User: A tryptophan sits among the strands of the site on this phage tail protein, the target for a 72-residue minibinder.

Target: MDIDQIIKTAVEPIVPVCVIDVYGGDATDFCVYTYTETPEDFGDDEPRAIRYTVRLHWCFPWKPGVTASPEVKAKKKQLKHALHAAGLTYPTVSSAGDDQWAELVFEAEYIDGDV

Starting binder: GFRFPARSRRPISLEEFAEALRAEGVTAVRLRRLPDGRVFIKALESQDRDRLVERLLRALSAVAPEATLRQQ

Predicted starting complex, target first:
Amino acid sequence: MDIDQIIKTAVEPIVPVCVIDVYGGDATDFCVYTYTETPEDFGDDEPRAIRYTVRLHWCFPWKPGVTASPEVKAKKKQLKHALHAAGLTYPTVSSAGDDQWAELVFEAEYIDGDV
Amino acid sequence: GFRFPARSRRPISLEEFAEALRAEGVTAVRLRRLPDGRVFIKALESQDRDRLVERLLRALSAVAPEATLRQQ
């Protein structure tokens, strides 16, 4: 299992610029994701599963009311559904933008039991 | 989040800088080139400021040793 492939395959059809940890480019609409790994379900000192806690940062241009716009609401729904269809838990979403940039953060988990 | 403009006499490659940042363990950061050639570094998540600055400086040193970093 490759968590990066899972995330990118779900996200890229909706937001083509999708990179791990650091984005360094000129796109105005992009995703940056990061995750932590928590080994779980130990037997005989070895984990039987890994929990990936994923945060996906969708960044896009700010303007008044942009997050409430139909276009953003539709893409937000698409991202939630795509992540869930890829096997993550249904994401929670929070707003994290500032006066220069709009941002929504999708947080979800993936359990890999094939460790 | 934190914002840190980086200034250098030579243009800083955003791709190289992003790779250097990942190598230092930096996560959840966006780089943007400003019109005047500086590179703007923005933290997308709450992070320990001193630790982040330390990692930013090491990564910057690897790709542009003469560059300087400022908080904005």

How do they meet?

Model: All structures and binding outcomes here are computed, not measured. The binder's second strand pairs with the target backbone at Asp21 and Tyr23, while its first helix covers target Val22. Binder Arg30 lies against target Phe30 and that tryptophan, Trp101. Binder Lys42 and Glu45 form salt bridges with target Asp98 and Arg55, respectively.

User: Assess whether L31V damages binding to the target.

Model: It doesn't; predicted binding improves, and this variant becomes the running best. On the binder's second strand, Leu31 rests against target Val22 and Gly24. Valine gives up that packing, keeps the backbone hydrogen bond to target Tyr23 and adds one to Gly25. Its preference for strands may help extend the pairing.

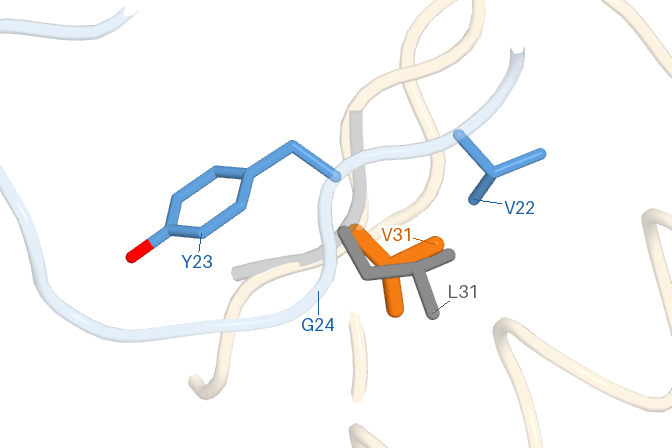
L31V, with the old side chain gray, the new one orange, and target Val22, Tyr23 and Gly24 blue. Dashes in these pictures mark polar contacts in a single prediction; a bond that most other predictions lack is treated as absent in the text.

User: Is binding preserved in the L14I/E15M/R30I/E45K variant?

Model: No, it's predicted to fall sharply. Lysine at binder loop position 45 loses the salt bridge to target Arg55 and brings like charges together. Binder Ile14 loses target Gly25, Met15 makes no lasting contact, and Ile30 still touches target Phe30 and Trp101. The charge reversal is a plausible cause, but it isn't isolated.

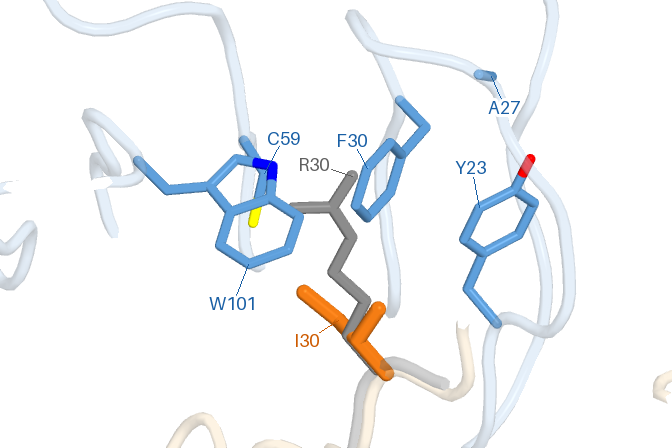
R30I beside target Tyr23, Phe30 and Trp101.

User: Does binding survive R3Y/L44Y intact?

Model: No, modelled binding weakens greatly. On the binder's first strand, Tyr3 trades a salt bridge with target Asp98 for a hydrogen bond and some packing. In the binder's loop, Leu44 reaches target Val32, His57, Cys59 and Glu103, whereas tyrosine keeps only His57. The ring may fit that patch poorly, though either swap could be responsible.

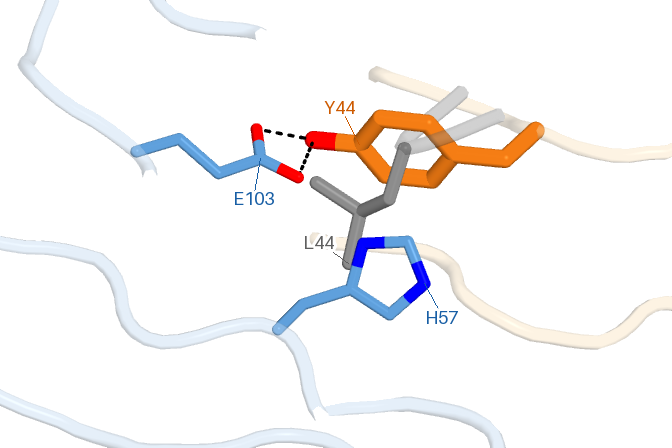
L44Y near target His57 and Glu103, with the old binder laid onto the new pose.

User: Assess whether L14I/V29D/K42E/L44V damages binding.

Model: It does; predicted binding suffers badly, and the binder can't be placed reliably. In the running best, Val29 sits against target Val22 and Lys42 pairs with target Asp98. The swaps would put a charge on the first contact and repulsion at the second, so either could contribute.

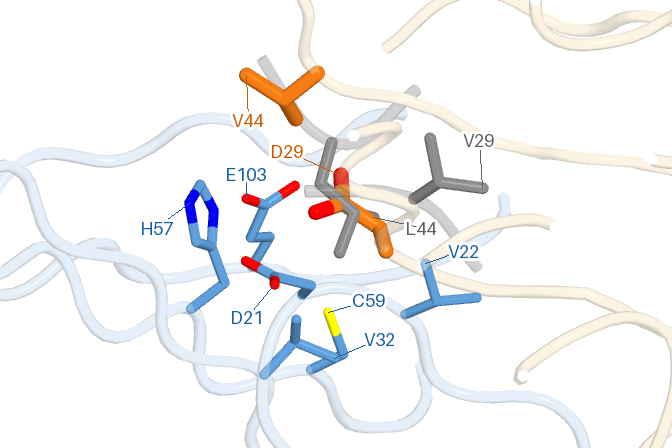
L44V and V29D laid onto the earlier pose, near target Asp21, Val22, Val32 and His57.

User: Is binding preserved with A28G?

Model: No, it's much reduced in the prediction. This binder loop residue keeps its backbone bond to target Asp21, while binder Leu44 loses target Cys59 and binder Glu45 gains target Thr34. Those small shifts don't explain so large a drop.

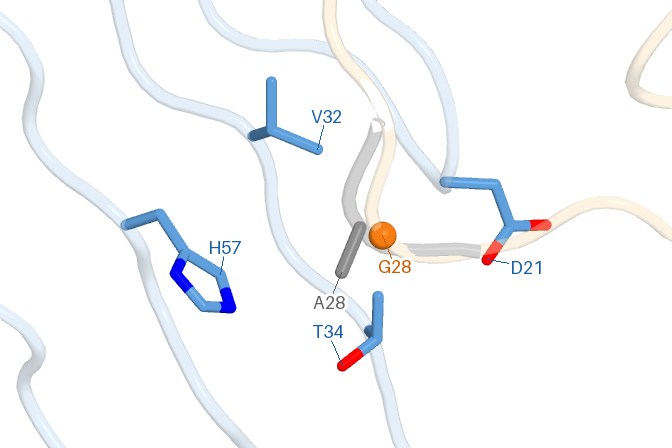
A28G near target Asp21, Val32, Thr34 and His57.

User: Does binding survive T27A/V29I intact?

Model: No, it's expected to weaken severely. Binder Ala27, in the loop before the second strand, stays against target Asp21 and adds Thr34. Binder Ile29 keeps valine's backbone bonds and its contact with target Val22. No lost contact accounts for the result.

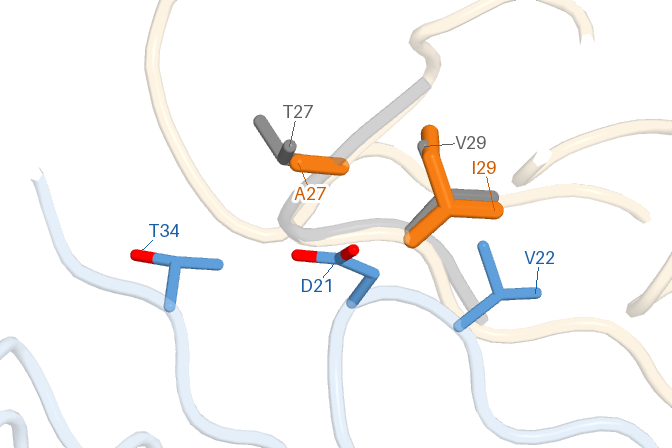
V29I and T27A beside target Asp21, Val22 and Thr34.

User: Assess whether L21I damages binding.

Model: It does; computed binding suffers heavily. Either side chain reaches target Val22 from the binder's first helix, so the contacts reveal little. Isoleucine branches closer to the backbone, which may suit the helix or its packing less well.

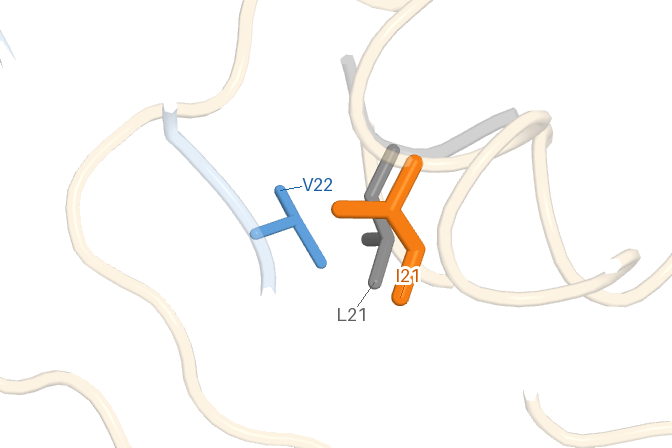
L21I beside target Val22.

User: Is binding preserved with V29I alone?

Model: No, the predicted loss is large. This binder strand residue still bonds to the backbone of target Asp21 and Tyr23 and touches Val22, but there may be little room for an extra carbon. This swap could account for the T27A/V29I result by itself.

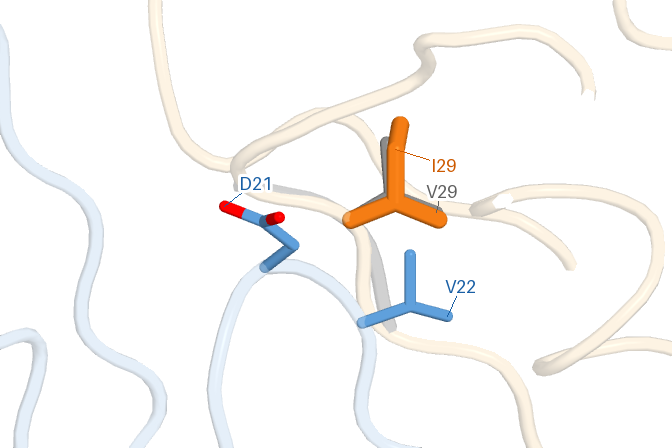
V29I beside target Asp21 and Val22.

User: Does binding survive L14N intact?

Model: No, it weakens in the model. Leu14, on the binder's first helix, covers target Gly24 and Gly25. Asparagine hydrogen-bonds to the Gly24 backbone but leaves Gly25, and binder Val31 loses its bond to that glycine too. Nonpolar cover seems worth more here than the new polar contact.

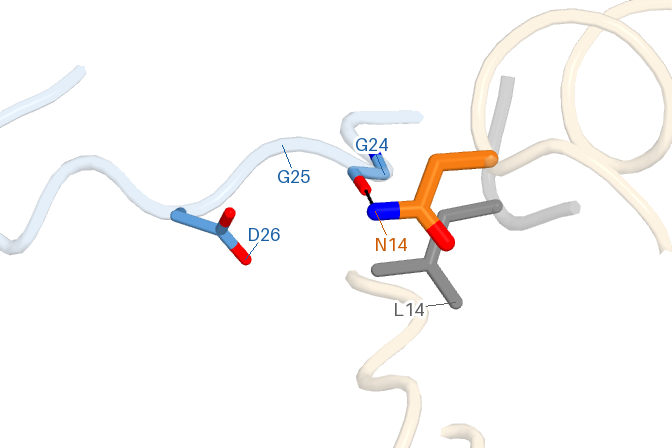
L14N near target Gly24, Gly25 and Asp26.

User: Assess whether E15N/T27K/V29I/R32P damages binding.

Model: It does; predicted binding drops steeply, with no dependable bound arrangement. V29I is already costly alone. Proline also replaces binder Arg32, which touches target Trp101, and may distort the second strand because it lacks a backbone hydrogen-bond donor.

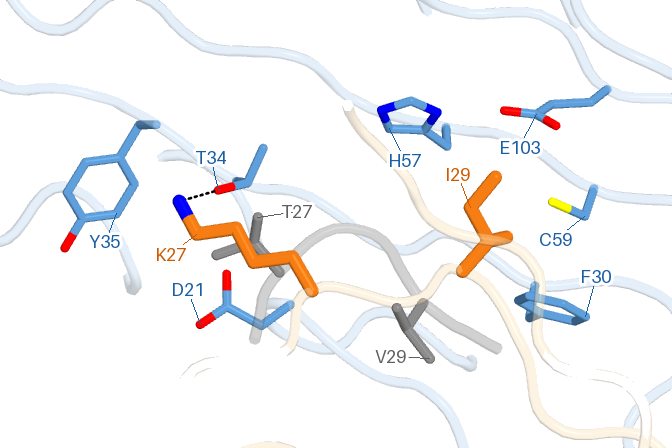
V29I and T27K with target Asp21, Phe30, Thr34 and His57.

User: Is binding preserved in the A18M/E45Q variant?

Model: No, modelled binding is far weaker and the pose is uncertain. Ala18 on the binder's first helix sits against target Val22, where methionine may be too bulky. Binder Gln45 lacks the charge for a salt bridge with target Arg55. The two effects can't be separated.

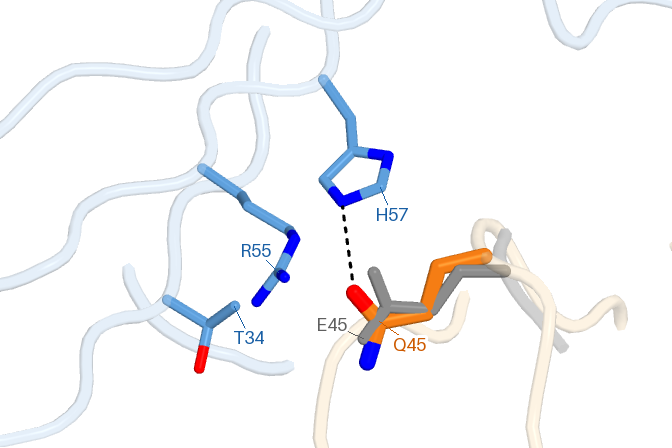
E45Q with target Thr34, Arg55 and His57.

User: Does binding survive R30D intact?

Model: No, it's predicted to weaken greatly. From the binder's second strand, Arg30 stretches across target Phe30 and Trp101, while aspartate reaches only Phe30. A short, negative side chain is probably a poor partner for these aromatic rings.

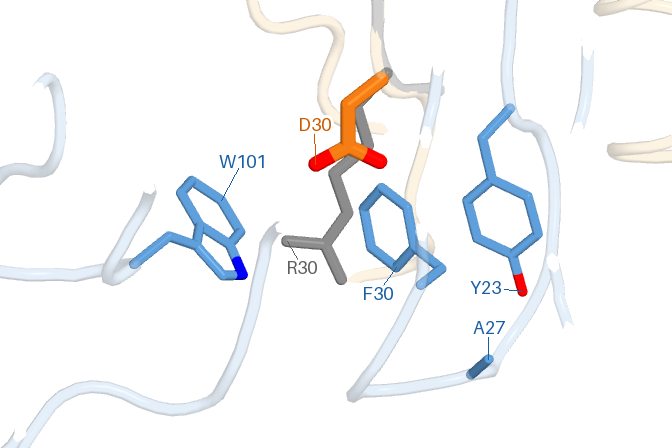
R30D near target Tyr23, Phe30 and Trp101.

User: Assess whether L14A/V26I/L44S/E45R damages binding.

Model: It does; expected binding suffers severely, and no trustworthy pose emerges. Shrinking binder Leu14 and Leu44 would remove cover from the target's glycines and its Val32 patch. Binder Arg45 would also bring a positive charge toward target Arg55. Any of these may contribute.

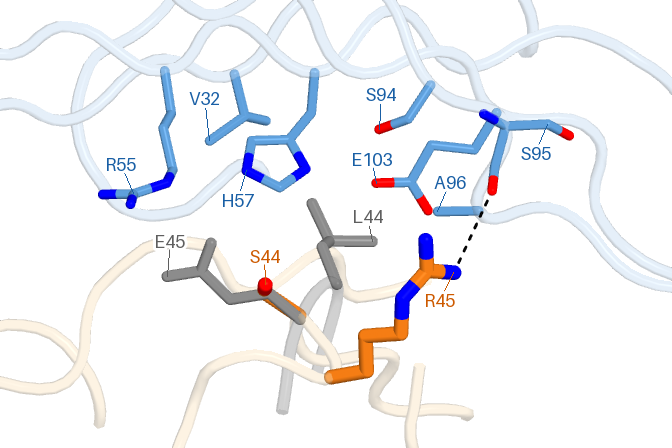
L44S and E45R with target Val32, Arg55, His57 and Glu103.

User: Is binding preserved in the V26T/R30M variant?

Model: Preserved and improved, by prediction, so both swaps join L31V in the running best. Binder Thr26 keeps the loop's contact with target Val22. Binder Met30 holds target Phe30 and Trp101 and also reaches Cys59, while binder Arg32 gains hydrogen bonds to the backbone of target Asp26 and Ala27. Long, flexible and nonpolar, methionine plausibly suits the aromatic patch, though neither swap is tested alone.

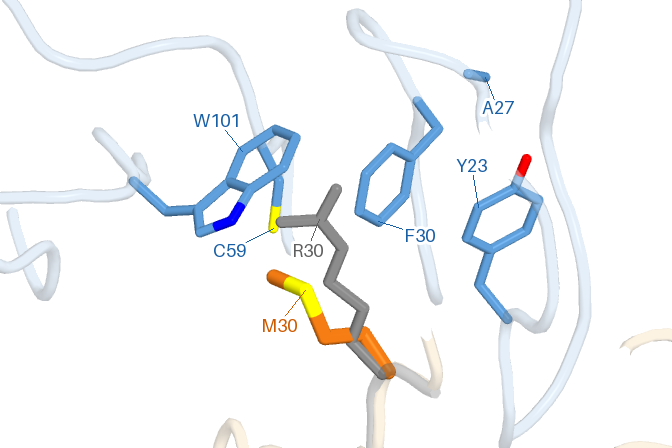
R30M beside target Phe30, Cys59 and Trp101.

User: Does binding survive T27A intact?

Model: Yes, computed binding is about the same, and the running best stays as it is. Alanine touches target Asp21 just as threonine does, suggesting that this binder loop position needs no hydroxyl.

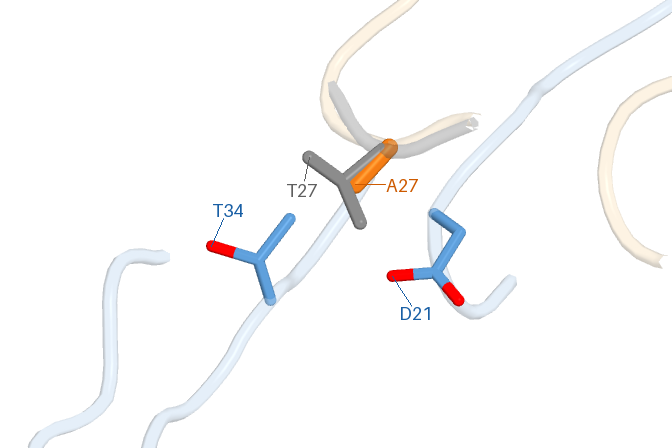
T27A near target Asp21 and Thr34.

User: Assess whether T27A/A28G/R32V/E54R damages binding.

Model: It doesn't; predicted binding improves, and all four swaps enter the running best. Binder Val32 gives up arginine's bonds to target Asp26 and Ala27, but keeps Trp101 and adds Tyr23 and Phe30, which may give the aromatic patch better nonpolar cover. Binder Ala27 and Gly28 keep their contacts with target Asp21, and Arg54 on the second helix makes no steady contact. Binder Lys42 gains a salt bridge to target Glu103. No single swap can take the credit, and since A28G is harmful alone in an earlier design, its effect apparently depends on the surrounding sequence.

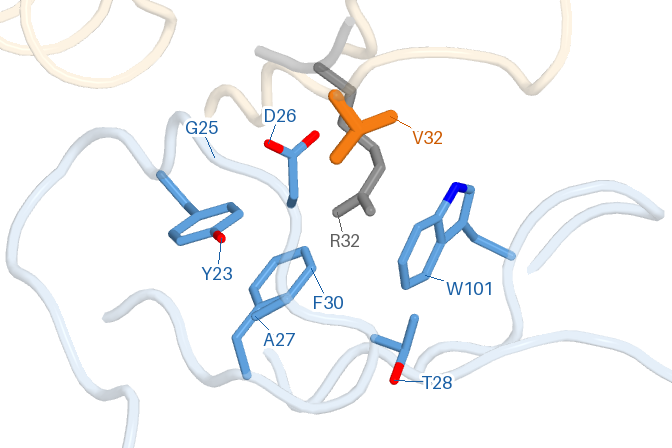
R32V beside target Tyr23, Asp26, Phe30 and Trp101.

User: Is binding preserved with F2L?

Model: Yes, essentially preserved in the model, though the swap isn't carried forward. Neither side chain at this position on the binder's first strand consistently meets the target.

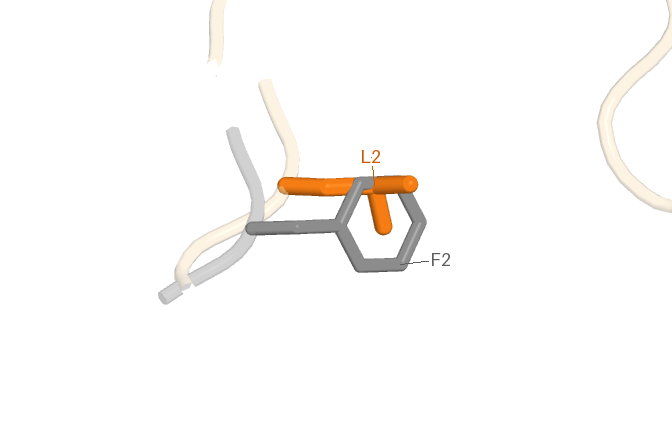
F2L, with no target residue close enough to draw.

User: Does binding survive L21S/R33P/K42E/E45R intact?

Model: No, predicted binding is far weaker, and the binder's placement is unresolved. Binder Glu42 would face target Asp98 and Glu103, the acids that lysine pairs with, and binder Ser21 would offer target Val22 less nonpolar surface. Binder Pro33 may disturb the second strand, and Arg45 may forfeit glutamate's bonds to target Thr34 and His57.

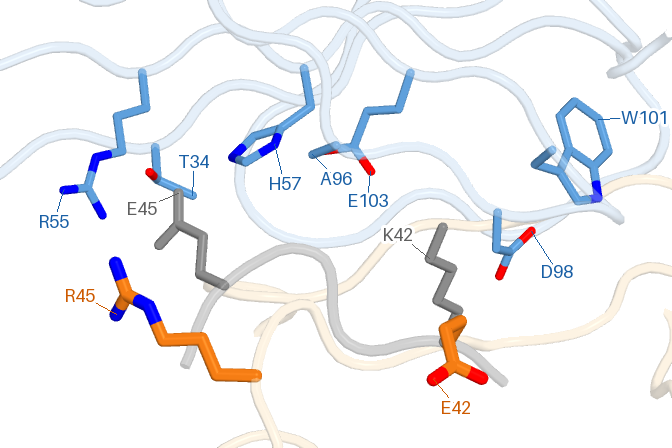
K42E and E45R laid onto the earlier pose, near target Arg55, His57, Asp98 and Glu103.

User: Assess whether L34K/F40L damages binding.

Model: It does; modelled binding suffers. Binder Lys34 only grazes target Gln100 and Trp101. On the binder's third strand, Leu40 still meets Trp101, but without phenylalanine's ring, and Lys42 loses its salt bridge to target Asp98. These losses may outweigh new hydrogen bonds to the backbone of target Gly25 and Ala96.

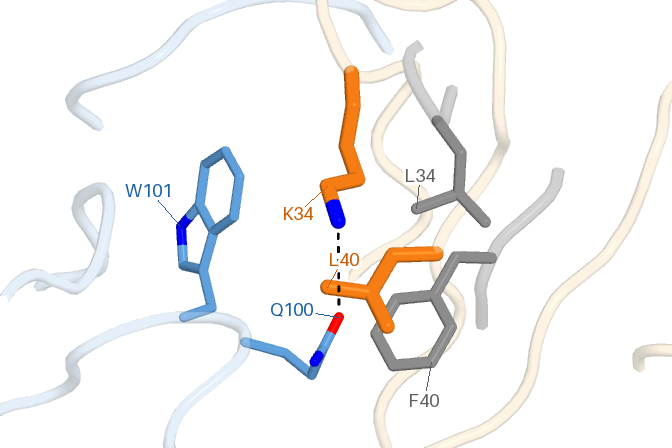
F40L and L34K near target Gln100 and Trp101.

User: Which design is best overall?

Model: The one carrying V26T/T27A/A28G/R30M/L31V/R32V/E54R. It is predicted to bind far better than the start, with a confidently modelled interface.

Final binder: GFRFPARSRRPISLEEFAEALRAEGTAGVMVVRLPDGRVFIKALESQDRDRLVRRLLRALSAVAPEATLRQQ

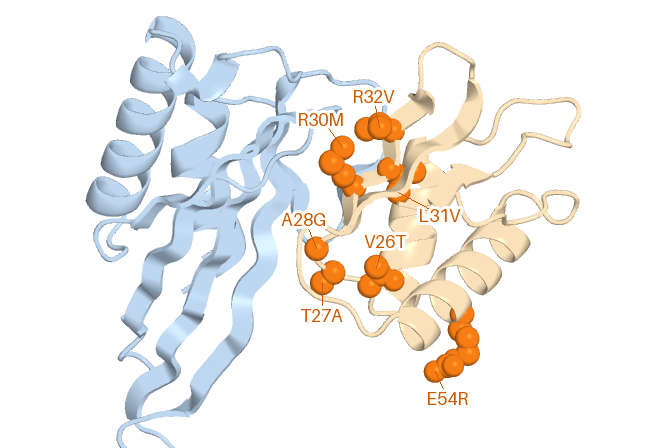
The whole final complex, with the target pale blue, the binder pale orange and side chains that differ from the start as orange spheres.

User: What does this target want from a binder?

Model: The predictions favor backbone pairing with target Asp21, Tyr23 and Gly25, with valine at binder positions 29 and 31 in preference to the larger side chains tried. They favor nonpolar cover for target Tyr23, Phe30 and Trp101, supplied by binder Met30, Val32 and Phe40, although that evidence comes mostly from combined swaps. On the first helix, they favor keeping Leu14 over the target's glycines, and Ala18 and Leu21 against target Val22.

The best design also keeps a positive Lys42 by target Asp98 and Glu103, an aliphatic Leu44 on target Val32, His57 and Cys59, and a negative Glu45 by target Thr34 and His57. The predictions most clearly disfavor isoleucine at binder positions 21 and 29, aspartate at 30 and asparagine at 14. Charge reversals at 42 or 45 and proline in the second strand also look best avoided, though they appear only alongside other swaps.